# Side-chain substitutions in a minibinder against a Rhodobacterales SRPBCC protein

The site on this SRPBCC domain-containing protein from Rhodobacterales posed a mixed chemical problem. Leucine, valine, isoleucine and methionine side chains offered nonpolar surface, but they lay beside glutamates and glycine-containing loops. A binder had to cover the greasy parts without stripping water from polar groups that it could not partner.

Target sequence: MRLIKSYNKMGASKMSVDTSFEKGILTISRQYDHPLDEVFSAWVDAGKTREWWGCENTTHVTSEIETEVGGKYEHAMTITGVGVHPIKGKLTAYEPPVRLAYEMPGMSEGEIMQVNVSFKDRDGQTEVTLTQSMVPAELRGVIKAGWTASFERLARFFNGERRAA

Starting minibinder, 78 residues: QRKISLEGFKFAIFALAAAGGEEVDDLIDLVLAGGPEEEVEAAIEALKEISEDIYDAAKFFFKQFKRFMKLLKEEANQ

Predicted structure:
């Protein structure tokens, strides 16, 4: 009998990550079984981002978030064997609970890499859609993998793997 | 083709380093440390058998590294 496969189809435990890449823009989306305000809060509360931001090799995260246009959106990740690598964003949009956006220098001189994160209610669940511009084709795979890992860590954070705040 | 910025070069280093895992860390470290071009390229080719995404990133990093070193050499001679 195929009961195990039927069980997996009925469960939304994996909620698939959809990705696309076109003209240097990476798009990643995933649905979470949590309300809109809770999911948005996890992206803008530094006490929460410290628990889920990062990738497979990330051992520690600090965050500096100033919730206003022009404010800091910065995360410093400690990576085994490498040290501390800061992501230094500056908010270009802060529209709770549906949108935040930030920018940082791109890969080539004069380029601005833009990240947009949108949050949409889906019948009491939340769909998160992230876009990132100015992604070189050669880096799309590792950047996609990094965001996929972060999105999975966020799911685990919601499922009770969070640390005490 | 396109001129990489210093910030873009730093991001390429970060992206490659963050992509590492137990199986590939030694190869990634060899690529990031530099050294004779033949040895770096051999490490990059070995990554292809493990992860095409990491392989693509390592090739991109090494291409940008060579361009960056060429610019430094030209400035030292000028």
């Amino acid at each position: 009998m195929r009961l195990i496969k039927s069980y997996n189809k009925m469960g939304a435990s994996k909620m698939s990550v959809d990705t696309s890449f076109e003209k240097g823009i990476l798009t990643i989306s995933r649905q979470y079984d949590h309300p809109l305000d809770e999911v948005f809060s996890a992206w803008v509360d530094a006490g929460k981002t410290r628990e889920w931001w990062g990738c497979e090799n990330t051992t520690h995260v600090t965050s500096e978030i100033e919730t206003e246009v022009g404010g800091k959106y910065e995360h410093a990740m400690t990576i085994t064997g490498v040290g501390v690598h800061p992501i230094k964003g500056k908010l270009t949009a802060y529209e709770p609970p549906v949108r935040l956006a930030y920018e940082m220098p791109g890969m080539s001189e004069g380029e601005i890499m833009q990240v947009n994160v949108s949050f949409k209610d889906r019948d009491g669940q939340t769909e998160v859609t992230l876009t990132q511009s100015m992604v070189p084709a050669e880096l799309r795979g590792v950047i996609k993998a990094g965001w996929t890992a972060s999105f999975e860590r966020l799911a685990r954070f919601f499922n009770g793997e969070r640390r005490a705040a | 083709q396109r001129k990489i910025s210093l910030e873009g070069f730093k991001f390429a280093i970060f992206a490659l380093a963050a992509a590492g895992g137990e199986e590939v860390d030694d190869l990634i470290d060899l690529v990031l440390a530099g050294g004779p071009e033949e040895e770096v390229e051999a490490a990059i080719e070995a990554l292809k058998e493990i992860s095409e995404d990491i392989y693509d990133a390592a090739k991109f990093f090494f291409k940008q590294f060579k361009r960056f070193m060429k610019l430094l050499k030209e400035e030292a001679n000028q």

Every verdict on binding here came from a computed assessment of the interface, and the structures were likewise predicted rather than measured.

In the starting model, the binder's Lys3 and Ser5 hydrogen-bonded to the target loop running from Gly106 to Glu109. From binder helix 1, Phe11 met the target's Met107 and Ile143, while Phe14 lay against its Met77, Ile79, His85 and Ile87. Binder helix 4 set Asp53, Asp56, Ala57 and Phe60 along the target stretch from Pro136 to Val142. Each mutant was built from, and compared with, the incumbent, meaning the best design up to that point.

## Asparagine in place of Asp53, arginine in place of Ala57

The first mutant carried asparagine in place of Asp53 and arginine in place of Ala57, and the predicted effect was strongly negative. These helix 4 positions had rested against the target's Gly141 and Val142, respectively, but the mutant could not be placed reliably on the target. A long, charged arginine plausibly did not fit where a methyl group had met valine, although the asparagine may have contributed. The starting design remained the incumbent.

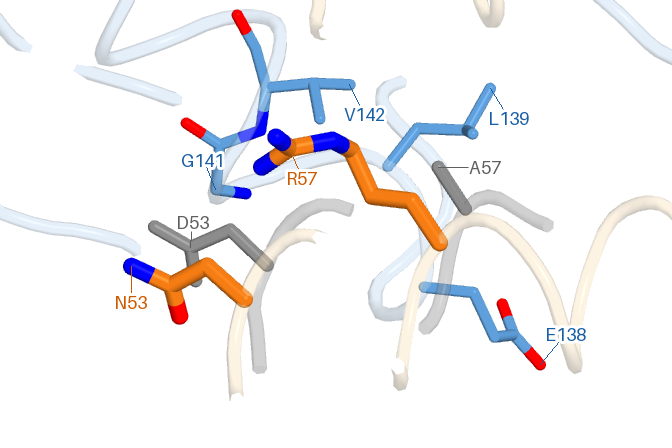
Arginine in place of Ala57 and asparagine in place of Asp53, laid onto the earlier pose near target Glu138, Leu139, Gly141 and Val142, with old side chains gray, new ones orange and target residues blue. Here and below, any dashes link polar atoms that lie close in one sampled model; the description keeps to bonds found in a majority of the models.

## Threonine in place of Ser5, glycine in place of Ala18

Threonine in place of Ser5, together with glycine in place of Ala18, had a positive predicted effect. In the binder's opening loop, Thr5 preserved serine's hydrogen bonds to the backbone of target Met107 and its contact with Ser108 and Glu109, but gave up the bond to Gly106. In helix 1, Gly18 only grazed the target's Cys55 and Asn57, as alanine had.

Binder Lys3 also lost its backbone bond to target Glu109, and binder Glu7 left target Pro105, so the contacts did not explain the gain. Threonine's branched side chain may have steadied the loop, but neither substitution was tested alone. Both were carried forward.

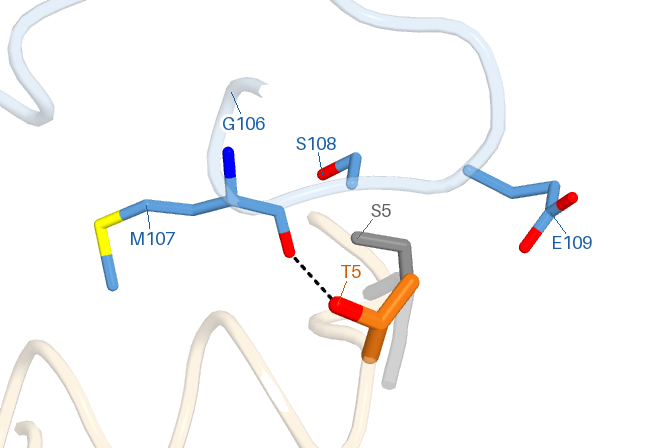
Threonine in place of Ser5, beside target Gly106, Met107, Ser108 and Glu109.

## Serine in place of Ala15

With serine in place of Ala15, the prediction was essentially unchanged. This helix 1 alanine had brushed the target's Val142, and serine made similarly faint contact with Val142 and Ile143. The added hydroxyl seemed small enough to be tolerated beside these nonpolar groups, but it found no hydrogen-bond partner on the target. Alanine stayed.

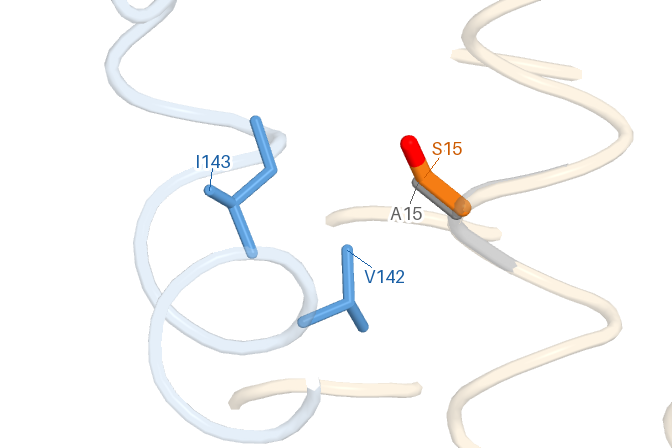
Serine in place of Ala15, near target Val142 and Ile143.

## Glutamate in place of Lys10

The predicted effect of glutamate in place of Lys10 was neutral. The lysine, in helix 1, had made no consistent contact with the target, and glutamate only just reached the target's His85. Elsewhere, binder Lys3 regained its hold on target Glu109 and binder Ala15 met target Leu139, with no net benefit. Tolerance of a charge reversal suggested a peripheral position, and the incumbent was retained.

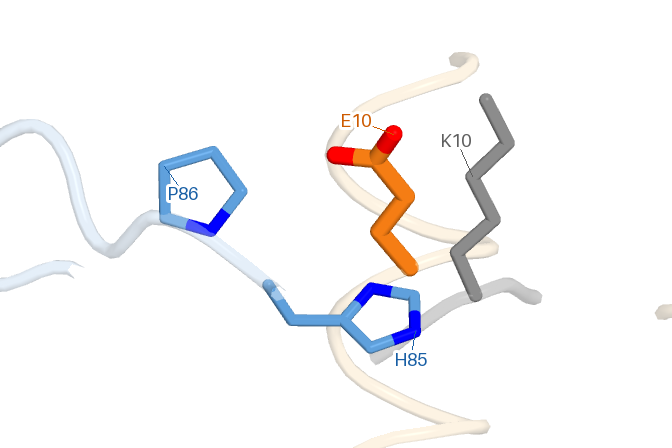
Glutamate in place of Lys10, with target His85 and Pro86.

## Proline in place of Phe11, histidine in place of Asp56

Combining proline in place of Phe11 with histidine in place of Asp56 produced a large negative predicted effect. Phe11 had bridged the target's Met107 and Ile143, whereas proline reached only Met107. In helix 4, histidine kept the aspartate's contact with target Glu138.

The binder shifted, bringing its Ile13 against target Val82, while its Ile4 lost contact with target Met107 and its Thr5 lost the hydrogen bonds to that residue. Proline removes the aromatic ring and lacks the amide hydrogen used in helical bonding, which made it the likelier cause. Neither substitution was kept.

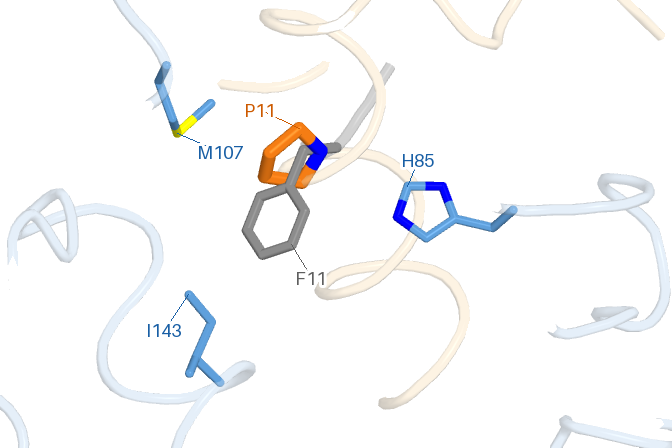
Proline in place of Phe11, among target His85, Met107 and Ile143.

## Isoleucine in place of Phe14, arginine in place of Phe60

For isoleucine in place of Phe14 and arginine in place of Phe60, the predicted effect was sharply negative. Ile14 still met the target's Ile79 and His85 and added Met77. Arg60, however, retained only Glu138 from the target patch of Met107, Glu138 and Leu139 that phenylalanine had covered. Binder Ile4 also left target Met107, though binder Ala15 gained contact with target Val142. The loss of nonpolar cover at position 60 seemed the more probable cost, and the incumbent stood.

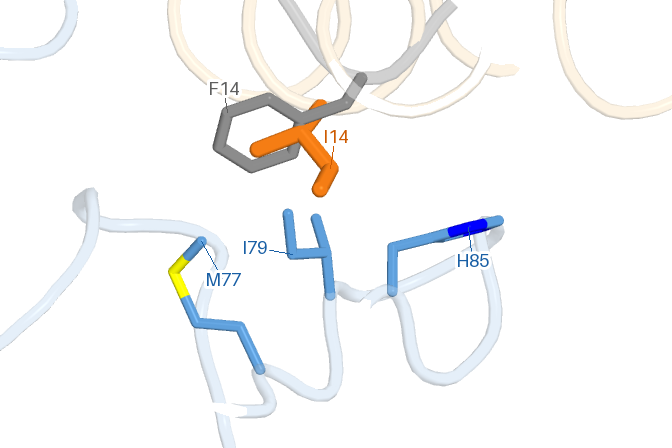
Isoleucine in place of Phe14, beside target Met77, Ile79 and His85.

## Valine in place of Ile4

Valine in place of Ile4 made no appreciable difference to the prediction. Isoleucine in this binder loop had leaned on the target's Met107, while valine, one carbon smaller, only skimmed Met107 and Ser108. Close side-chain contact here therefore appeared dispensable. Ile4 was retained.

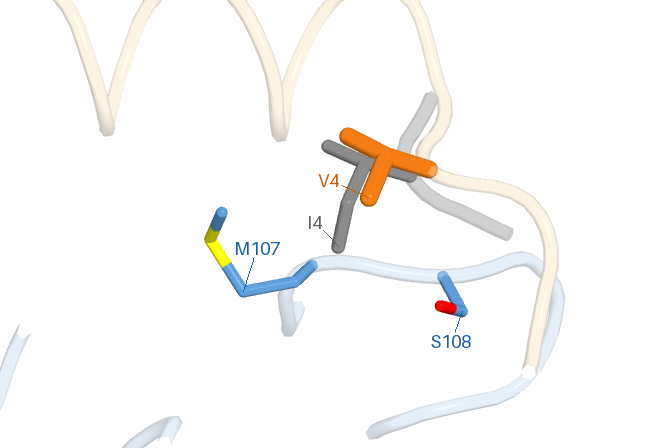
Valine in place of Ile4, next to target Met107 and Ser108.

## Tyrosine in place of Phe14, histidine in place of Phe60

A mutant with tyrosine in place of Phe14 and histidine in place of Phe60 showed a strongly negative predicted effect. Tyrosine kept the target's Ile79 and His85, added Val82 and Val84, and hydrogen-bonded to the Val84 backbone. The smaller, more polar His60 held target Glu138 but lost Met107 and Leu139, just as arginine had.

Nearby, the binder's Ala15 and Phe61 gained nonpolar contacts, while its Ile4 and Asp56 lost their target partners. The repeated pattern pointed to position 60, though Phe14 had changed both times. The mutant was set aside.

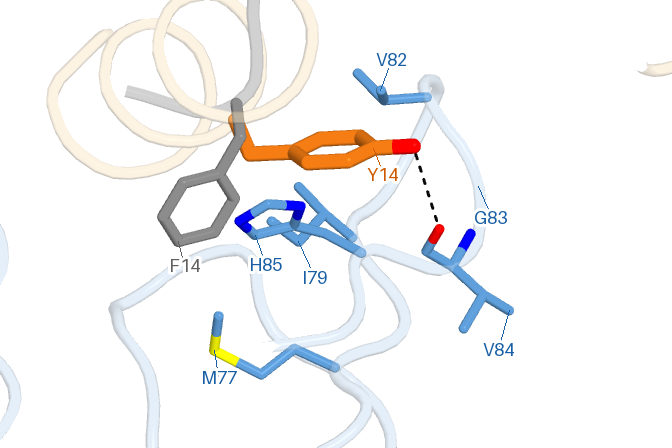
Tyrosine in place of Phe14, with target residues including Ile79, Val82, Val84 and His85.

## Tyrosine in place of Asp53, serine in place of Phe60

Tyrosine in place of Asp53 came with serine in place of Phe60, and their predicted effect was heavily negative. No dependable arrangement of the complex emerged, so new contacts could not be read. Serine was presumably too small and polar to cover the target's Met107 and Leu139, and tyrosine may have crowded the close approach to target Gly141. The incumbent was unchanged.

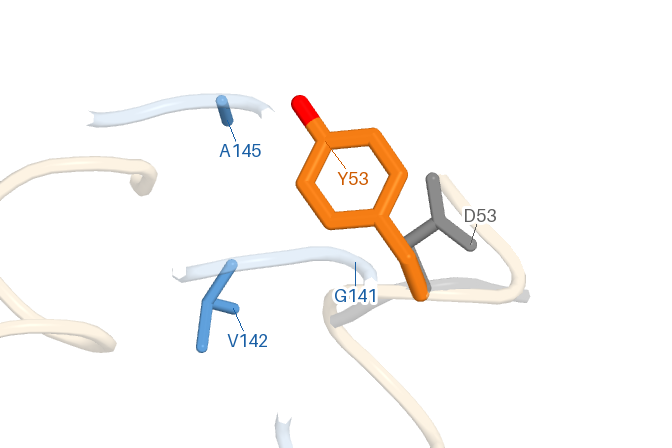
Tyrosine in place of Asp53, with target Gly141, Val142 and Ala145.

## Valine in place of Ala19

On its own, valine in place of Ala19 had a positive predicted effect. At the end of helix 1, alanine had contacted the target's Val142, and valine extended that contact to Ala145. Backbone hydrogen bonds also formed from binder Gly18 to target Asn57 and from binder Lys3 to target Glu109, while the binder's Asp56 and Ala57 lost interactions with target Glu138.

The extra methyl groups probably filled a shallow nonpolar space on the target helix, and may have seated the neighboring backbone better. This mutant became the incumbent.

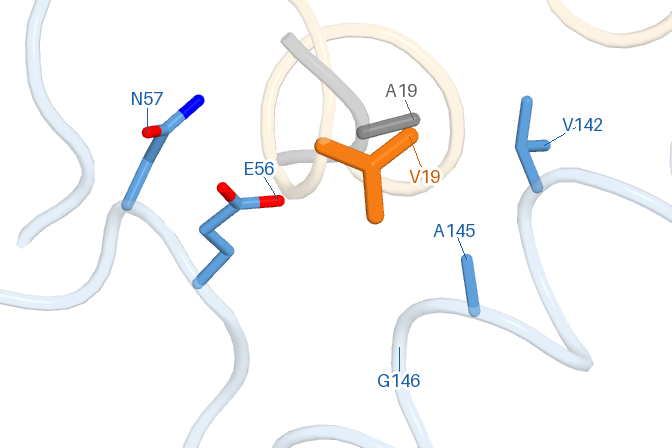
Valine in place of Ala19, among target Glu56, Asn57, Val142, Ala145 and Gly146.

## Alanine in place of Ile13, asparagine in place of Asp53

The predicted effect of alanine in place of Ile13 and asparagine in place of Asp53 was negative. Ile13, in helix 1, had lightly touched the target's Val82, and alanine made no lasting contact. Asn53 sat against target Gly141 as aspartate had.

Other losses appeared away from the substitutions: binder Phe14 left target Val84, and the backbones of binder Gly18 and Gly20 lost hydrogen bonds to target Asn57. Helix 1 may have sat less snugly, but either substitution could have been responsible. Neither was adopted.

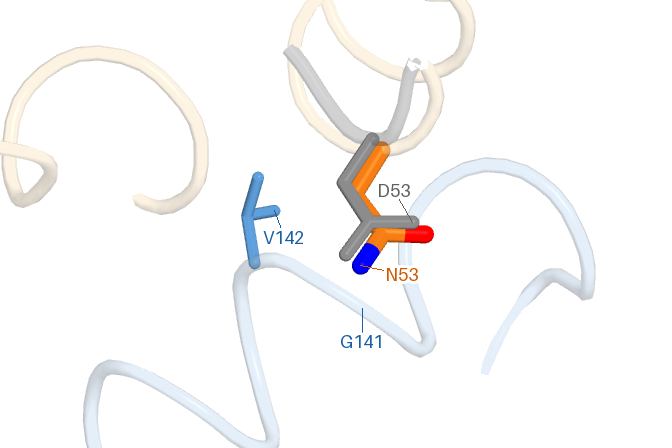
Asparagine in place of Asp53, beside target Gly141 and Val142.

## Glutamine in place of Gly8, tyrosine in place of Asp25

Pairing glutamine in place of Gly8 with tyrosine in place of Asp25 gave a large negative predicted effect. Gly8 in helix 1 had grazed the target's Gly106 and Met107, and glutamine pressed against Met107. Asp25 in helix 2 had skimmed the target's Thr80 and Gly81, and tyrosine lay on Thr80 and hydrogen-bonded to target Asn57.

Binder Ala57 regained a backbone bond to target Glu138, but binder Thr5 lost its bonds to target Met107 and its contact with Ser108. One reading was that the glutamine wedged the two loops apart, costing more than the new contacts supplied. The incumbent held.

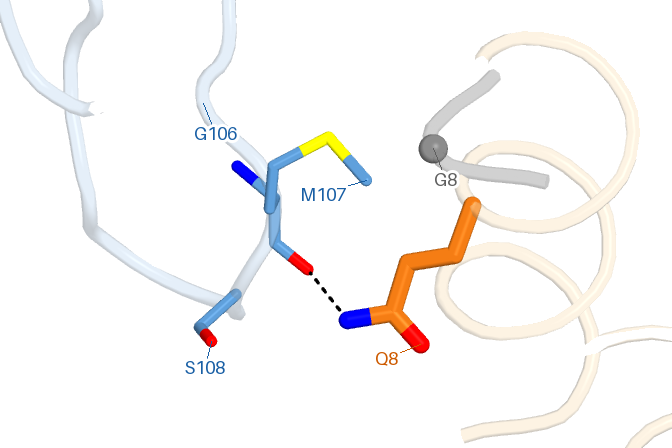
Glutamine in place of Gly8, near target Gly106, Met107 and Ser108.

## Threonine in place of Lys3, valine in place of Phe11

With threonine in place of Lys3 and valine in place of Phe11, the predicted effect was strongly negative. Thr3 preserved the backbone bond to target Glu109, though not lysine's packing against it. Phe11 had by now nestled among the target's Met107, Met113, Leu139 and Ile143, and valine reached only Met107. Renewed contacts between binder helix 4 and target Glu138 did not compensate.

As with proline, a short side chain seemed unable to span this hydrophobic cluster, although a cost from Thr3 could not be excluded. Both original residues stayed.

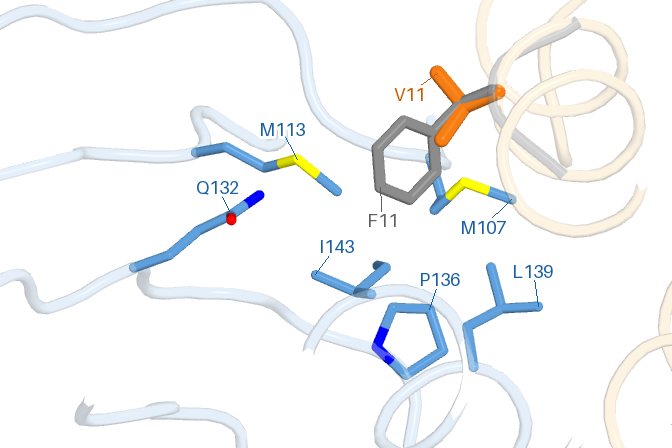
Valine in place of Phe11, with target residues including Met107, Met113, Leu139 and Ile143.

## Serine in place of Ala15, alongside Val19

Serine in place of Ala15, now in the incumbent containing Val19, was again neutral in the prediction. Both side chains made only glancing contact with the target's Leu139, Val142 and Ile143, consistent with a position that accepted either small residue. Alanine was kept.

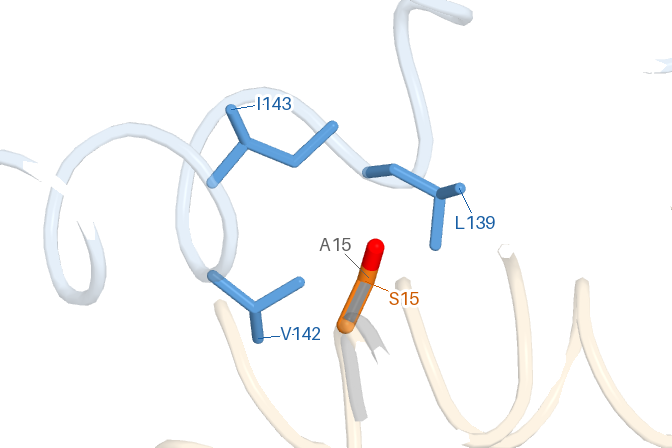
Serine in place of Ala15, near target Leu139, Val142 and Ile143.

## Arginine in place of Ile13, alanine in place of Phe14

Arginine in place of Ile13 and alanine in place of Phe14 together had a positive predicted effect. Arginine lay against the target's Val82, which isoleucine had only brushed, perhaps using the nonpolar stem of its side chain. Ala14 kept target His85 but surrendered the ring's contacts with Ile79, Val82 and Val84. The binder's Ala17 and Ile28 also left target Val82.

The contacts did not account for the improvement. Removing the ring may have let helix 1 settle more comfortably, but neither substitution could be credited separately. Both were carried forward.

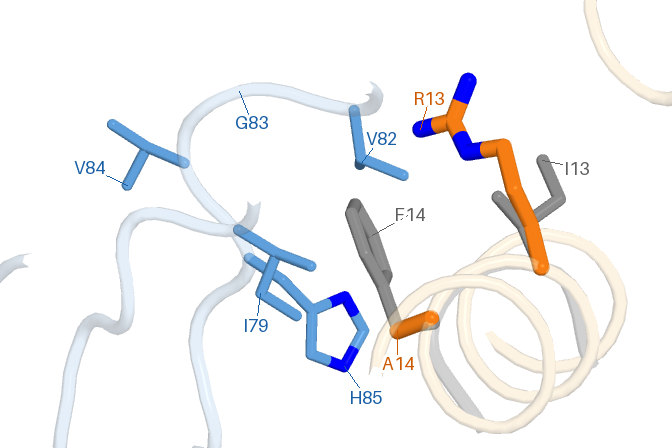
Alanine in place of Phe14 and arginine in place of Ile13, beside target Ile79, Val82, Gly83, Val84 and His85.

## The design with Thr5, Arg13, Ala14, Gly18 and Val19

This last mutant was the best of the series. It ranked far above the start in predicted binding, and its interface was modelled with confidence.

Final sequence: QRKITLEGFKFARAALAGVGGEEVDDLIDLVLAGGPEEEVEAAIEALKEISEDIYDAAKFFFKQFKRFMKLLKEEANQ

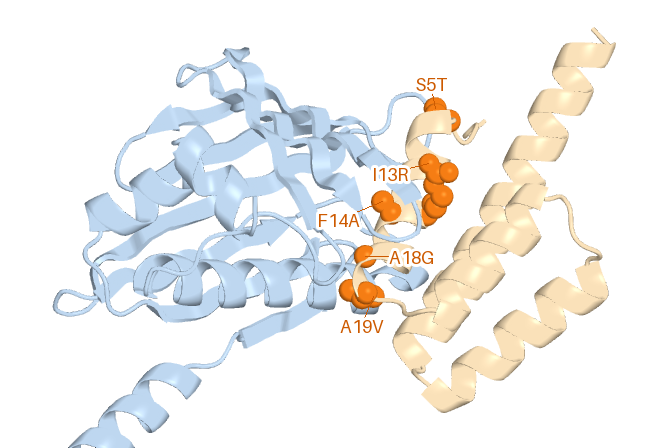
The whole final complex, with the target pale blue, the binder pale orange and the side chains that differ from the start as orange spheres.

## What this target wanted from a binder

The predictions favored phenylalanine at binder positions 11 and 60. The first reached the target's Met107, Met113, Leu139 and Ile143, and the second covered its Met107, Pro136, Glu138 and Leu139. Every mutant with a smaller or more polar residue at either position fared far worse, though each also carried another substitution.

Around this core, the favored design met the target's loops largely through backbone hydrogen bonds. Binder Lys3 and Thr5 paired with target Glu109 and Met107, while binder Ala17, Gly18 and Gly20 engaged target Asn57, with Gly18 also reaching Glu56. Valine at binder position 19, against target Val142 and Ala145, was the only gain traced to a single substitution. Arg13 and Ala14 were favored as a pair, so position 14 did not need a ring.

The binder tolerated valine at 4, glutamate at 10 and serine at 15 without predicted benefit. On the evidence of paired substitutions, the predictions favored keeping Asp53, leaving proline out of helix 1, and avoiding bulky replacements for Gly8 and Ala57, where the binder ran close to the target.